User: The target is a CopG family transcriptional regulator from Thermoprotei, possibly only one domain of it.
Target sequence: MPVISISIPGTLLEKVDKYIAEHGYTSRSEFVREALREYIAFQSPELAFSNGRVYGVLIALTDHGSAPAVDEKVIETIHFYQPLVRSFYHQLLEEGWRLNIAVVEAPWSKVVEILKSLRRSRGVEKAWFVPIGPG
The binder is a 93-residue minibinder.
Starting binder sequence: SPGEVIPMPVRHLDRNGNLLPTDELYLRVEVDEEDAEEAIEFALERAREWLRRKGLDPDEFKFRPRLIRSPDGEALYVSIRMEITPEEAEKVQ

Folding the sequences together gives this model.
Amino acid sequence: MPVISISIPGTLLEKVDKYIAEHGYTSRSEFVREALREYIAFQSPELAFSNGRVYGVLIALTDHGSAPAVDEKVIETIHFYQPLVRSFYHQLLEEGWRLNIAVVEAPWSKVVEILKSLRRSRGVEKAWFVPIGPG
Amino acid sequence: SPGEVIPMPVRHLDRNGNLLPTDELYLRVEVDEEDAEEAIEFALERAREWLRRKGLDPDEFKFRPRLIRSPDGEALYVSIRMEITPEEAEKVQ
């Protein structure tokens, strides 16, 4: 079994150790292996959705305050993949943050393309997809 | 396909989750004309026809068109942004 070393901020490590103690993990290594396994399955559901289509919610957190054009760019990026988008909501948050929410039905490969494009866009702080269905 | 109008209504919510009084509608029209002025004119005509089929008067809207290359670089389209009321949004769904 290969061994790697990683650097983790102290405040994050404290949270990890607390979670380990509260949830019955036997070690940091056990927790990290499980967390990586779950993250890969969540972010690459093509392993769980072999027929290639997913239904779910695509979410983008944007910093409108520092990048006012970002929201239109996000909307246009997601819109390019129509008819894959079922509905779109733009939620105002505090301090110029915005939450962009799209219900999509699409091949997983297209969801990956959308996420990559959003993550490269200036002002997109985070983008992710929450699958609905098997996986 | 060039000339097809693809709508995406966008609902705007305030910080408390209440609908704002104005939604937006984005129309996407694929074009094969690289001259921006001609491509926009073509897309606006398609958008006006589309709105009429939905029972809406195109003259009541302010269109904000932009010629855009697709993220993969393989297509051109015109994105047409406009403000709509929530009632109008119901008609286009």
């Amino acid at each position: 079994m290969p061994v790697i070393s990683i650097s983790i901020p102290g405040t994050l490590l404290e949270k990890v150790d607390k979670y380990i103690a509260e949830h019955g993990y036997t070690s940091r290594s056990e927790f990290v292996r499980e967390a990586l396994r779950e993250y890969i399955a969540f972010q690459s559901p093509e392993l769980a959705f072999s027929n290639g289509r997913v239904y779910g919610v695509l979410i983008a957190l944007t910093d409108h305050g520092s990048a006012p054009a970002v929201d239109e760019k996000v909307i246009e990026t997601i819109h390019f993949y129509q008819p894959l988008v079922r509905s779109f909501y733009h939620q105002l948050l505090e301090e110029g943050w915005r939450l962009n929410i799209a219900v999509v039905e699409a091949p997983w490969s297209k969801v990956v393309e959308i996420l990559k494009s959003l993550r490269r866009s200036r002002g997109v702080e985070k983008a992710w997809f929450v699958p609905i269905g098997p996986g | 396909s060039p000339g097809e109008v693809i709508p995406m209504p966008v609902r705007h919510l305030d910080r408390n989750g209440n609908l704002l009084p104005t939604d937006e509608l984005y129309l996407r029209v694929e074009v094969d004309e690289e001259d921006a002025e001609e491509a926009i004119e073509f897309a606006l005509e398609r958008a006006r026809e589309w709105l009429r089929r939905k029972g809406l008067d195109p003259d009541e809207f302010k269109f904000r068109p932009r010629l855009i290359r697709s993220p993969d670089g393989e297509a051109l389209y015109v994105s047409i942004r406009m403000e709509i009321t929530p009632e109008e949004a119901e008609k286009v769904q």
Structures and outcomes here are all computed, not measured: each mutation's effect comes from comparing the interface scores a structure prediction model gives. Take the variant with R15N and I68H. What happens to it?

Advisor: R15 sits in the loop after the binder's first strand, lying against the target's L92, L93 and E94 and forming a salt bridge with E94. I68, on strand 3, rests on the target's E76. The variant scores far below the incumbent, which stays the starting design. The model no longer places either new residue reliably, so there are no new contacts to read. One likely factor is that neutral N15 cannot form the salt bridge with E94, but the two mutations aren't separated.

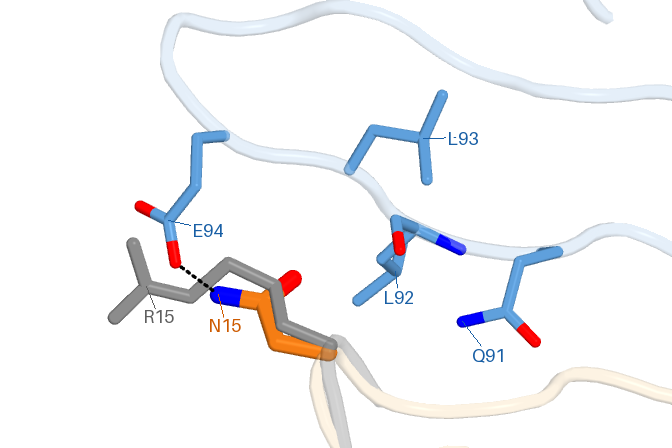
R15N in close-up, with the old side chain gray, the new one orange and the target's Q91, L92, L93 and E94 blue. Each close-up shows one of several predicted models, with close polar atoms joined by dashes; the description keeps to bonds found in a majority of the models.

User: Back to the starting design, now with L13F and S70I. What did those residues do?

Advisor: L13, on strand 1, covers the target's Y89 and Q91, and its backbone pairs with the backbones of H90 and L92. S70, in the loop between strands 3 and 4, sits against the target's F80. With both changed, predicted binding is weaker. Yet F13 and I70 keep every contact listed for the residues they replace, so the contacts don't explain the loss.

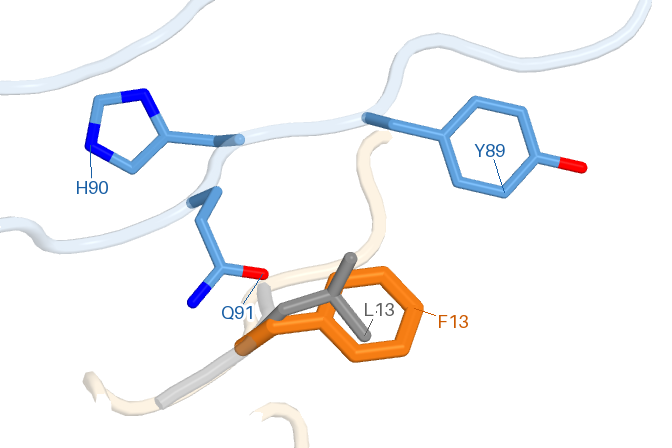
L13F in close-up, with the target's Y89, H90 and Q91.

User: What about V10I, H12L, L13F and R81Q together?

Advisor: Three are on strand 1: V10 touches the target's I75 and F88, H12 touches H90, and L13 has the contacts just described. R81, on strand 4, forms a salt bridge with the target's E72. The variant underperforms the incumbent by a wide margin in silico, and none of the four new residues has a dependable position. Q81 carries no charge to pair with E72, which may contribute, but four mutations at once leave the cause open.

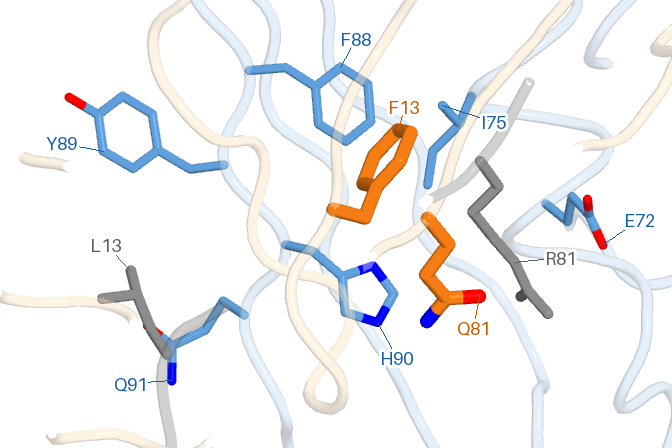
L13F and R81Q, laid onto the earlier design's pose, with the target's E72, I75, F88, Y89, H90 and Q91.

User: Next, R28H with S79F.

Advisor: R28, on strand 2, lies along the target's H79 and F80, and its side chain hydrogen-bonds to the backbone of H79. S79, on strand 4, touches E76. The modelled interface deteriorates. H28 keeps only its contact with H79, losing the hydrogen bond and F80. F79 reaches more of the target's helix, touching E72, I75 and E76, but the binder's Y26 and R66 both lose their contacts with E72. Perhaps the extra aromatic contact doesn't make up for the lost polar ones; the share of each mutation is unknown.

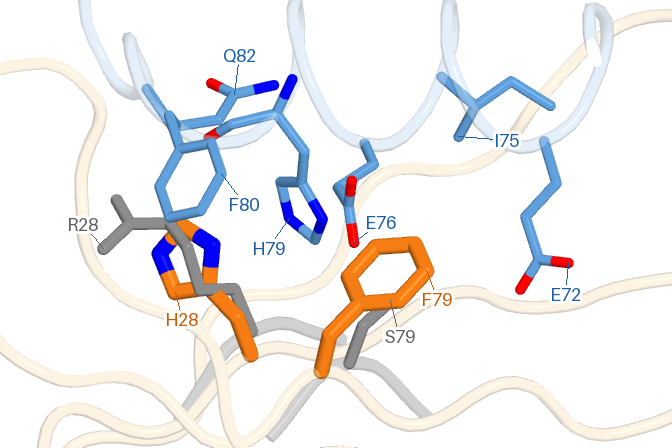
R28H and S79F in close-up, with the target's E72, I75, E76, H79, F80 and Q82.

User: Now a single mutation, D14G. Does the aspartate's side chain matter?

Advisor: D14 follows strand 1, and its listed contact is a hydrogen bond from its own backbone to the target's Q91. The variant scores about level with the incumbent, so the incumbent stays. G14 keeps that hydrogen bond, as expected when the backbone makes it, although Y26 loses its touch on the target's E72. The acidic side chain seems to matter little here.

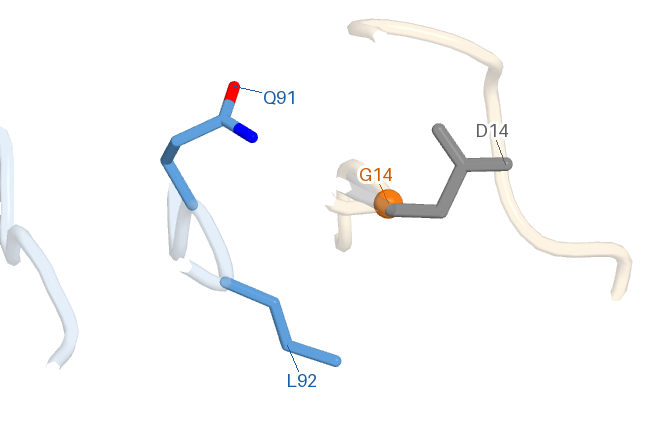
D14G in close-up, with the target's Q91 and L92.

User: Try L13F again, this time with L27M.

Advisor: L13 has the same role as before, beside Y89 and Q91. L27, on strand 2, only grazes the target's H79. Predicted binding is essentially unchanged, and the incumbent is kept. F13 holds all of L13's contacts and M27 still grazes H79. Both swaps exchange one hydrophobic side chain for another, which probably explains the small effect. It also suggests that L13F need not be harmful in itself.

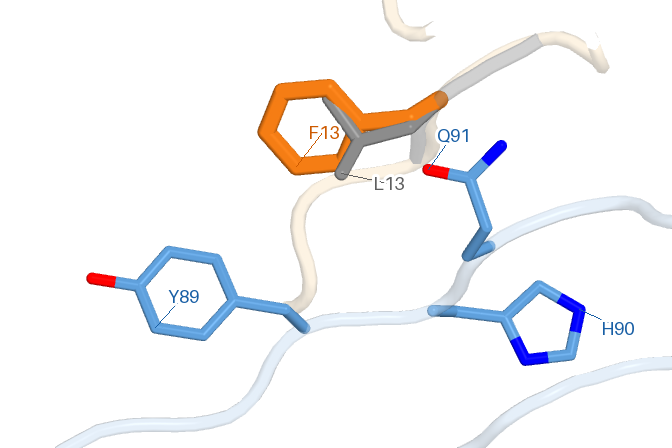
L13F in close-up, from the variant that also has L27M, with the target's Y89, H90 and Q91.

User: And I6N, M8K, D14E and S70P in one variant?

Advisor: I6 begins the contacts of strand 1, with a backbone hydrogen bond to the target's H79 and a side chain against Q82. M8 reaches I75, H79, V85 and F88. D14 bonds to Q91 through its backbone, and S70 touches F80. This variant scores far below the incumbent, with no trustworthy placement for any of the four. Putting a charged lysine where methionine met I75, V85 and F88 is a plausible problem, since charge is poorly suited to greasy surroundings, but the variant can't single it out.

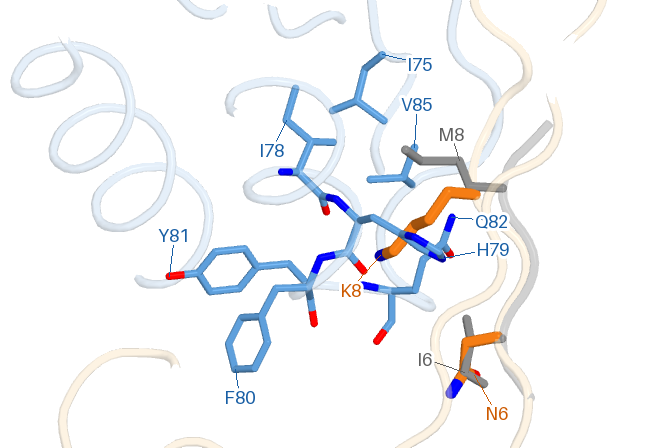
I6N and M8K, laid onto the earlier design's pose, with the target's I75, I78, H79, F80, Y81, Q82 and V85.

User: L13F comes up once more, now beside P71R.

Advisor: P71 is next to S70 in the loop between strands 3 and 4, and it too rests on the target's F80. The pair is predicted to impair binding, and neither F13 nor R71 is placed with confidence. Since L13F was roughly neutral alongside L27M, P71R is the likelier culprit, perhaps because a charged side chain replaces a nonpolar one against an aromatic ring. That is still an inference, because P71R isn't tested alone.

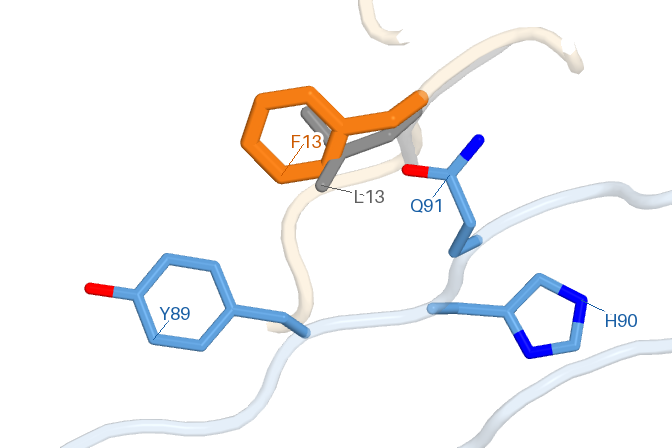
L13F in close-up, from the variant that also has P71R, with the target's Y89, H90 and Q91.

User: How about M8R, H12G, R28H and S70P?

Advisor: The old residues are M8 among I75, H79, V85 and F88; H12 against H90; R28 on H79 and F80, with its hydrogen bond to the H79 backbone; and S70 on F80. The variant falls far short of the incumbent in silico, and the model has no settled position for the replacements. M8R again puts a positive charge in a largely hydrophobic spot, while H12G removes a side chain altogether. Either could hurt, and the blame can't be divided.

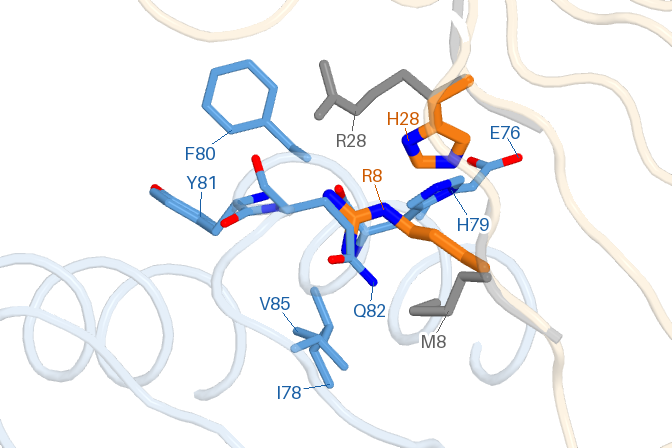
M8R and R28H, laid onto the earlier design's pose, with the target's E76, I78, H79, F80, Y81, Q82 and V85.

User: Then R15F with Y26P.

Advisor: R15 has its salt bridge with the target's E94 and its contacts with L92 and L93. Y26, on strand 2, lies against E72 and I75 of the target's helix. Predicted binding is much weaker, and neither new residue is modelled reliably. F15 has no charge to offer E94, and proline generally disrupts a strand, so both mutations are suspects.

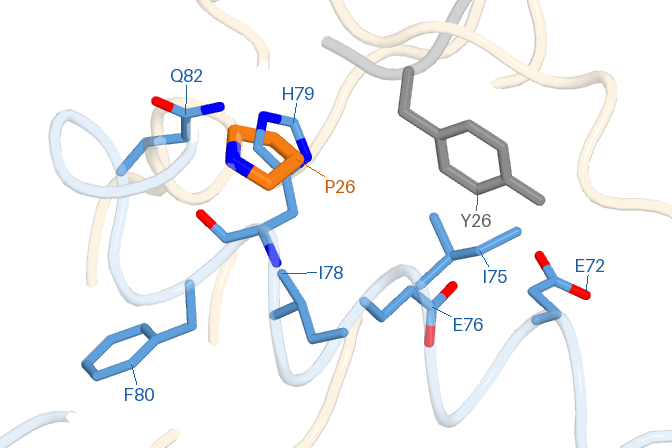
Y26P, laid onto the earlier design's pose, with the target's E72, I75, E76, I78, H79, F80 and Q82.

User: N18R alone?

Advisor: N18 is in the loop between strands 1 and 2 and has no steady contact with the target. N18R is predicted to improve binding, so it is carried forward in the new incumbent. R18 has no steady target contact either, and R15 even loses its packing against E94 while keeping the salt bridge. The contacts leave the gain unexplained.

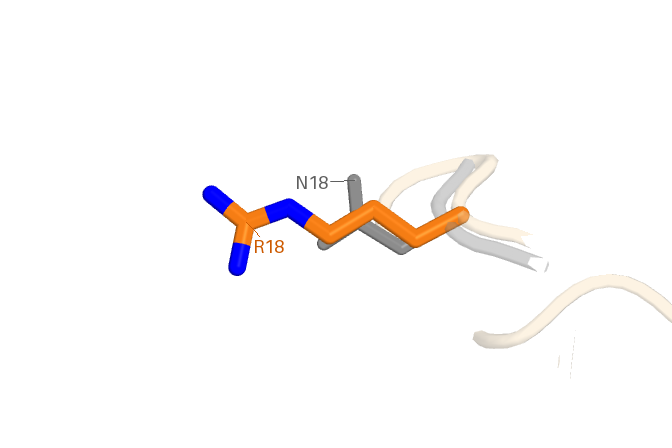
N18R in close-up, where no target residue is close enough to be drawn.

User: On that new incumbent, what do I6V and P9I do?

Advisor: I6 has its backbone hydrogen bond to the target's H79 and its side chain on Q82; P9, also on strand 1, only brushes F88. The modelled interface improves, and both mutations are carried forward. V6 and I9 repeat the old contacts, while Y26 loses E72 and E76, and R81 loses its packing on E72. One possible reason is that isoleucine suits a strand better than proline, but the pair is tested only together.

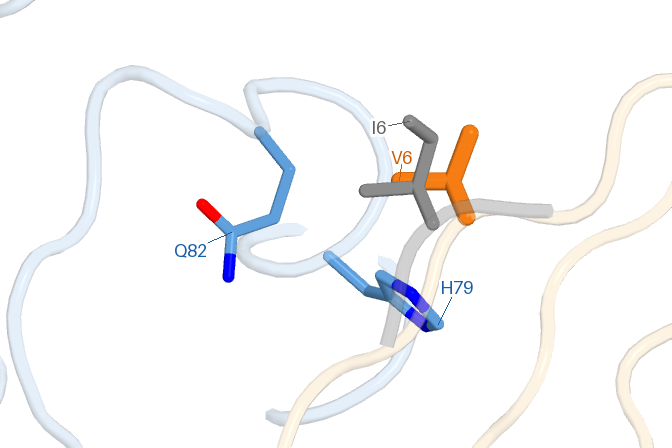
I6V in close-up, with the target's H79 and Q82.

User: Now Y77G by itself.

Advisor: Y77, on strand 4, lays its ring against the target's F80. The variant scores below the incumbent, which is retained. G77 hardly meets F80. The binder's A75 now touches F80 and its D72 gains a hydrogen bond to the target's Y81, but these don't restore the score. As this is a single mutation, the loss belongs to Y77G, and the missing aromatic side chain is the likely reason.

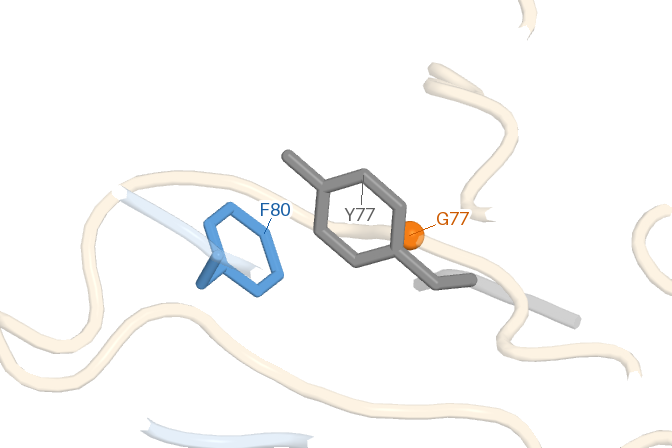
Y77G in close-up, with the target's F80.

User: Next, S1G, P65A, I68V and I84V.

Advisor: Only I68 has a steady contact, with the target's E76. S1, P65 and I84 have none. This variant outperforms the incumbent in silico and replaces it, with all four mutations carried forward. V68 touches E76 more lightly than I68 did, and the other three still have no steady contact. The interface therefore doesn't account for the gain, and no single mutation can claim it.

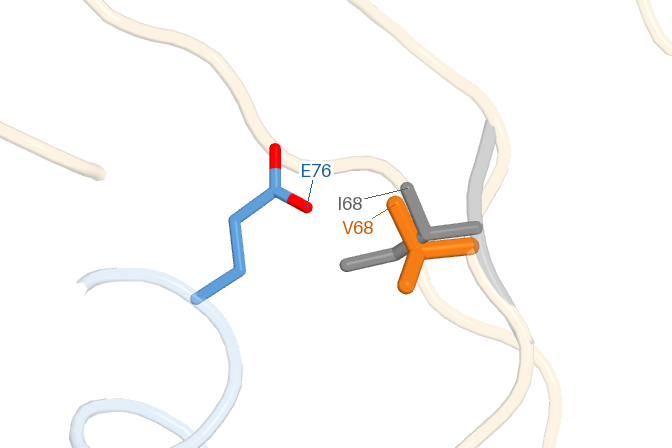
I68V in close-up, with the target's E76.

User: And L13I, R15W, R66W and P71Q?

Advisor: L13 and P71 have their earlier roles, R15 still pairs with the target's E94, and R66, on strand 3, forms a salt bridge with E76. Predicted binding drops a long way. I13 keeps L13's contacts. W15 touches L93 and E94 but loses L92 and the salt bridge; W66 keeps a hydrogen bond to E76, also without a salt bridge. Q71 swaps F80 for a hydrogen bond to Y81. R64 gains a salt bridge with E72, while S79 loses E76. Removing two positive charges that faced glutamates is a reasonable explanation, though not an isolated one.

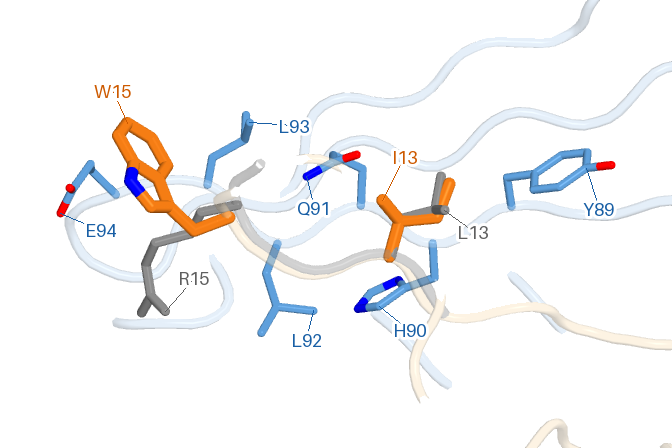
L13I and R15W in close-up, with the target's Y89, H90, Q91, L92, L93 and E94.

User: What of V6I, V10T, V68S and Y77L?

Advisor: V6 bonds to H79 through its backbone and touches Q82, V10 meets I75 and F88, V68 grazes E76, and Y77 covers F80. The variant scores far below the incumbent. I6, S68 and L77 keep their predecessors' contacts, but T10 loses I75, and M8 loses V85 and F88 while gaining I78. R28 and P71 pick up contacts with F80 and T77. The polar threonine may fit this hydrophobic patch poorly, but the other mutations could share the blame.

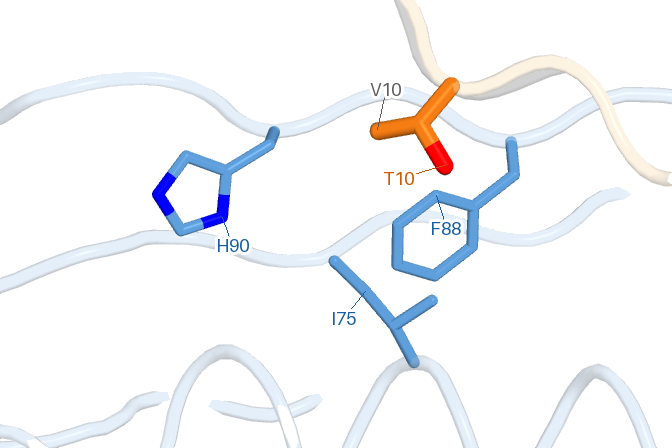
V10T in close-up, with the target's I75, F88 and H90.

User: E88D?

Advisor: E88 is on the binder's second helix, without steady contact with the target. The mutation leaves the predicted score about where it was, and the incumbent stands. D88 has no steady contact either, and the negative charge is unchanged, so a small effect is unsurprising.

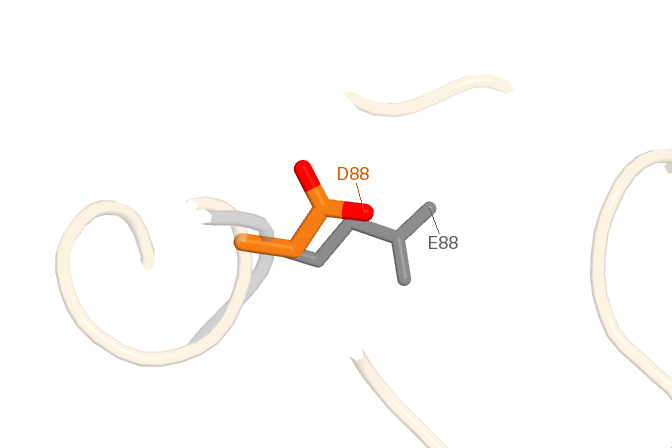
E88D in close-up, where no target residue is close enough to be drawn.

User: Which design is the overall best, then?

Advisor: It is the incumbent carrying N18R, I6V, P9I, S1G, P65A, I68V and I84V, and it is predicted to bind far better than the starting design.
Best binder sequence: GPGEVVPMIVRHLDRNGRLLPTDELYLRVEVDEEDAEEAIEFALERAREWLRRKGLDPDEFKFRARLVRSPDGEALYVSIRMEVTPEEAEKVQ

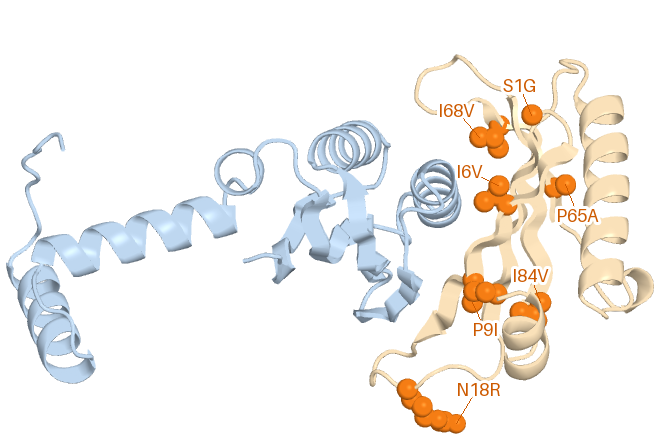
The whole final complex, with the target pale blue, the binder pale orange and the side chains that differ from the start shown as orange spheres.

User: What does this target want from a binder?

Advisor: The predictions favor a first strand that pairs with the target's F88-L92 stretch through R11 and L13, with hydrophobic side chains at 8 and 10 facing I75 and F88. Charge at 8 and threonine at 10 appear only in variants that do far worse, always in company; so does V10I, so being hydrophobic may not be enough at 10. Position 6 accepts valine, and 13 seems to tolerate phenylalanine.

Keep positive charge near the target's glutamates: R15 by E94 and R66 by E76. Every variant that replaces R15 scores far lower, though never with R15 changed alone. R28 is also worth keeping for its bond to the H79 backbone, with the same caution.

Around F80, keep Y77: its loss to glycine is the clearest warning, because it is tested alone. Changes at S70 and P71 also accompany weaker predictions, without proof of blame. At 14, the backbone bond to Q91 matters more than the side chain, as glycine serves about equally well.

Finally, don't judge by contacts alone. N18R improves the prediction without touching the target, so positions outside the interface deserve testing too.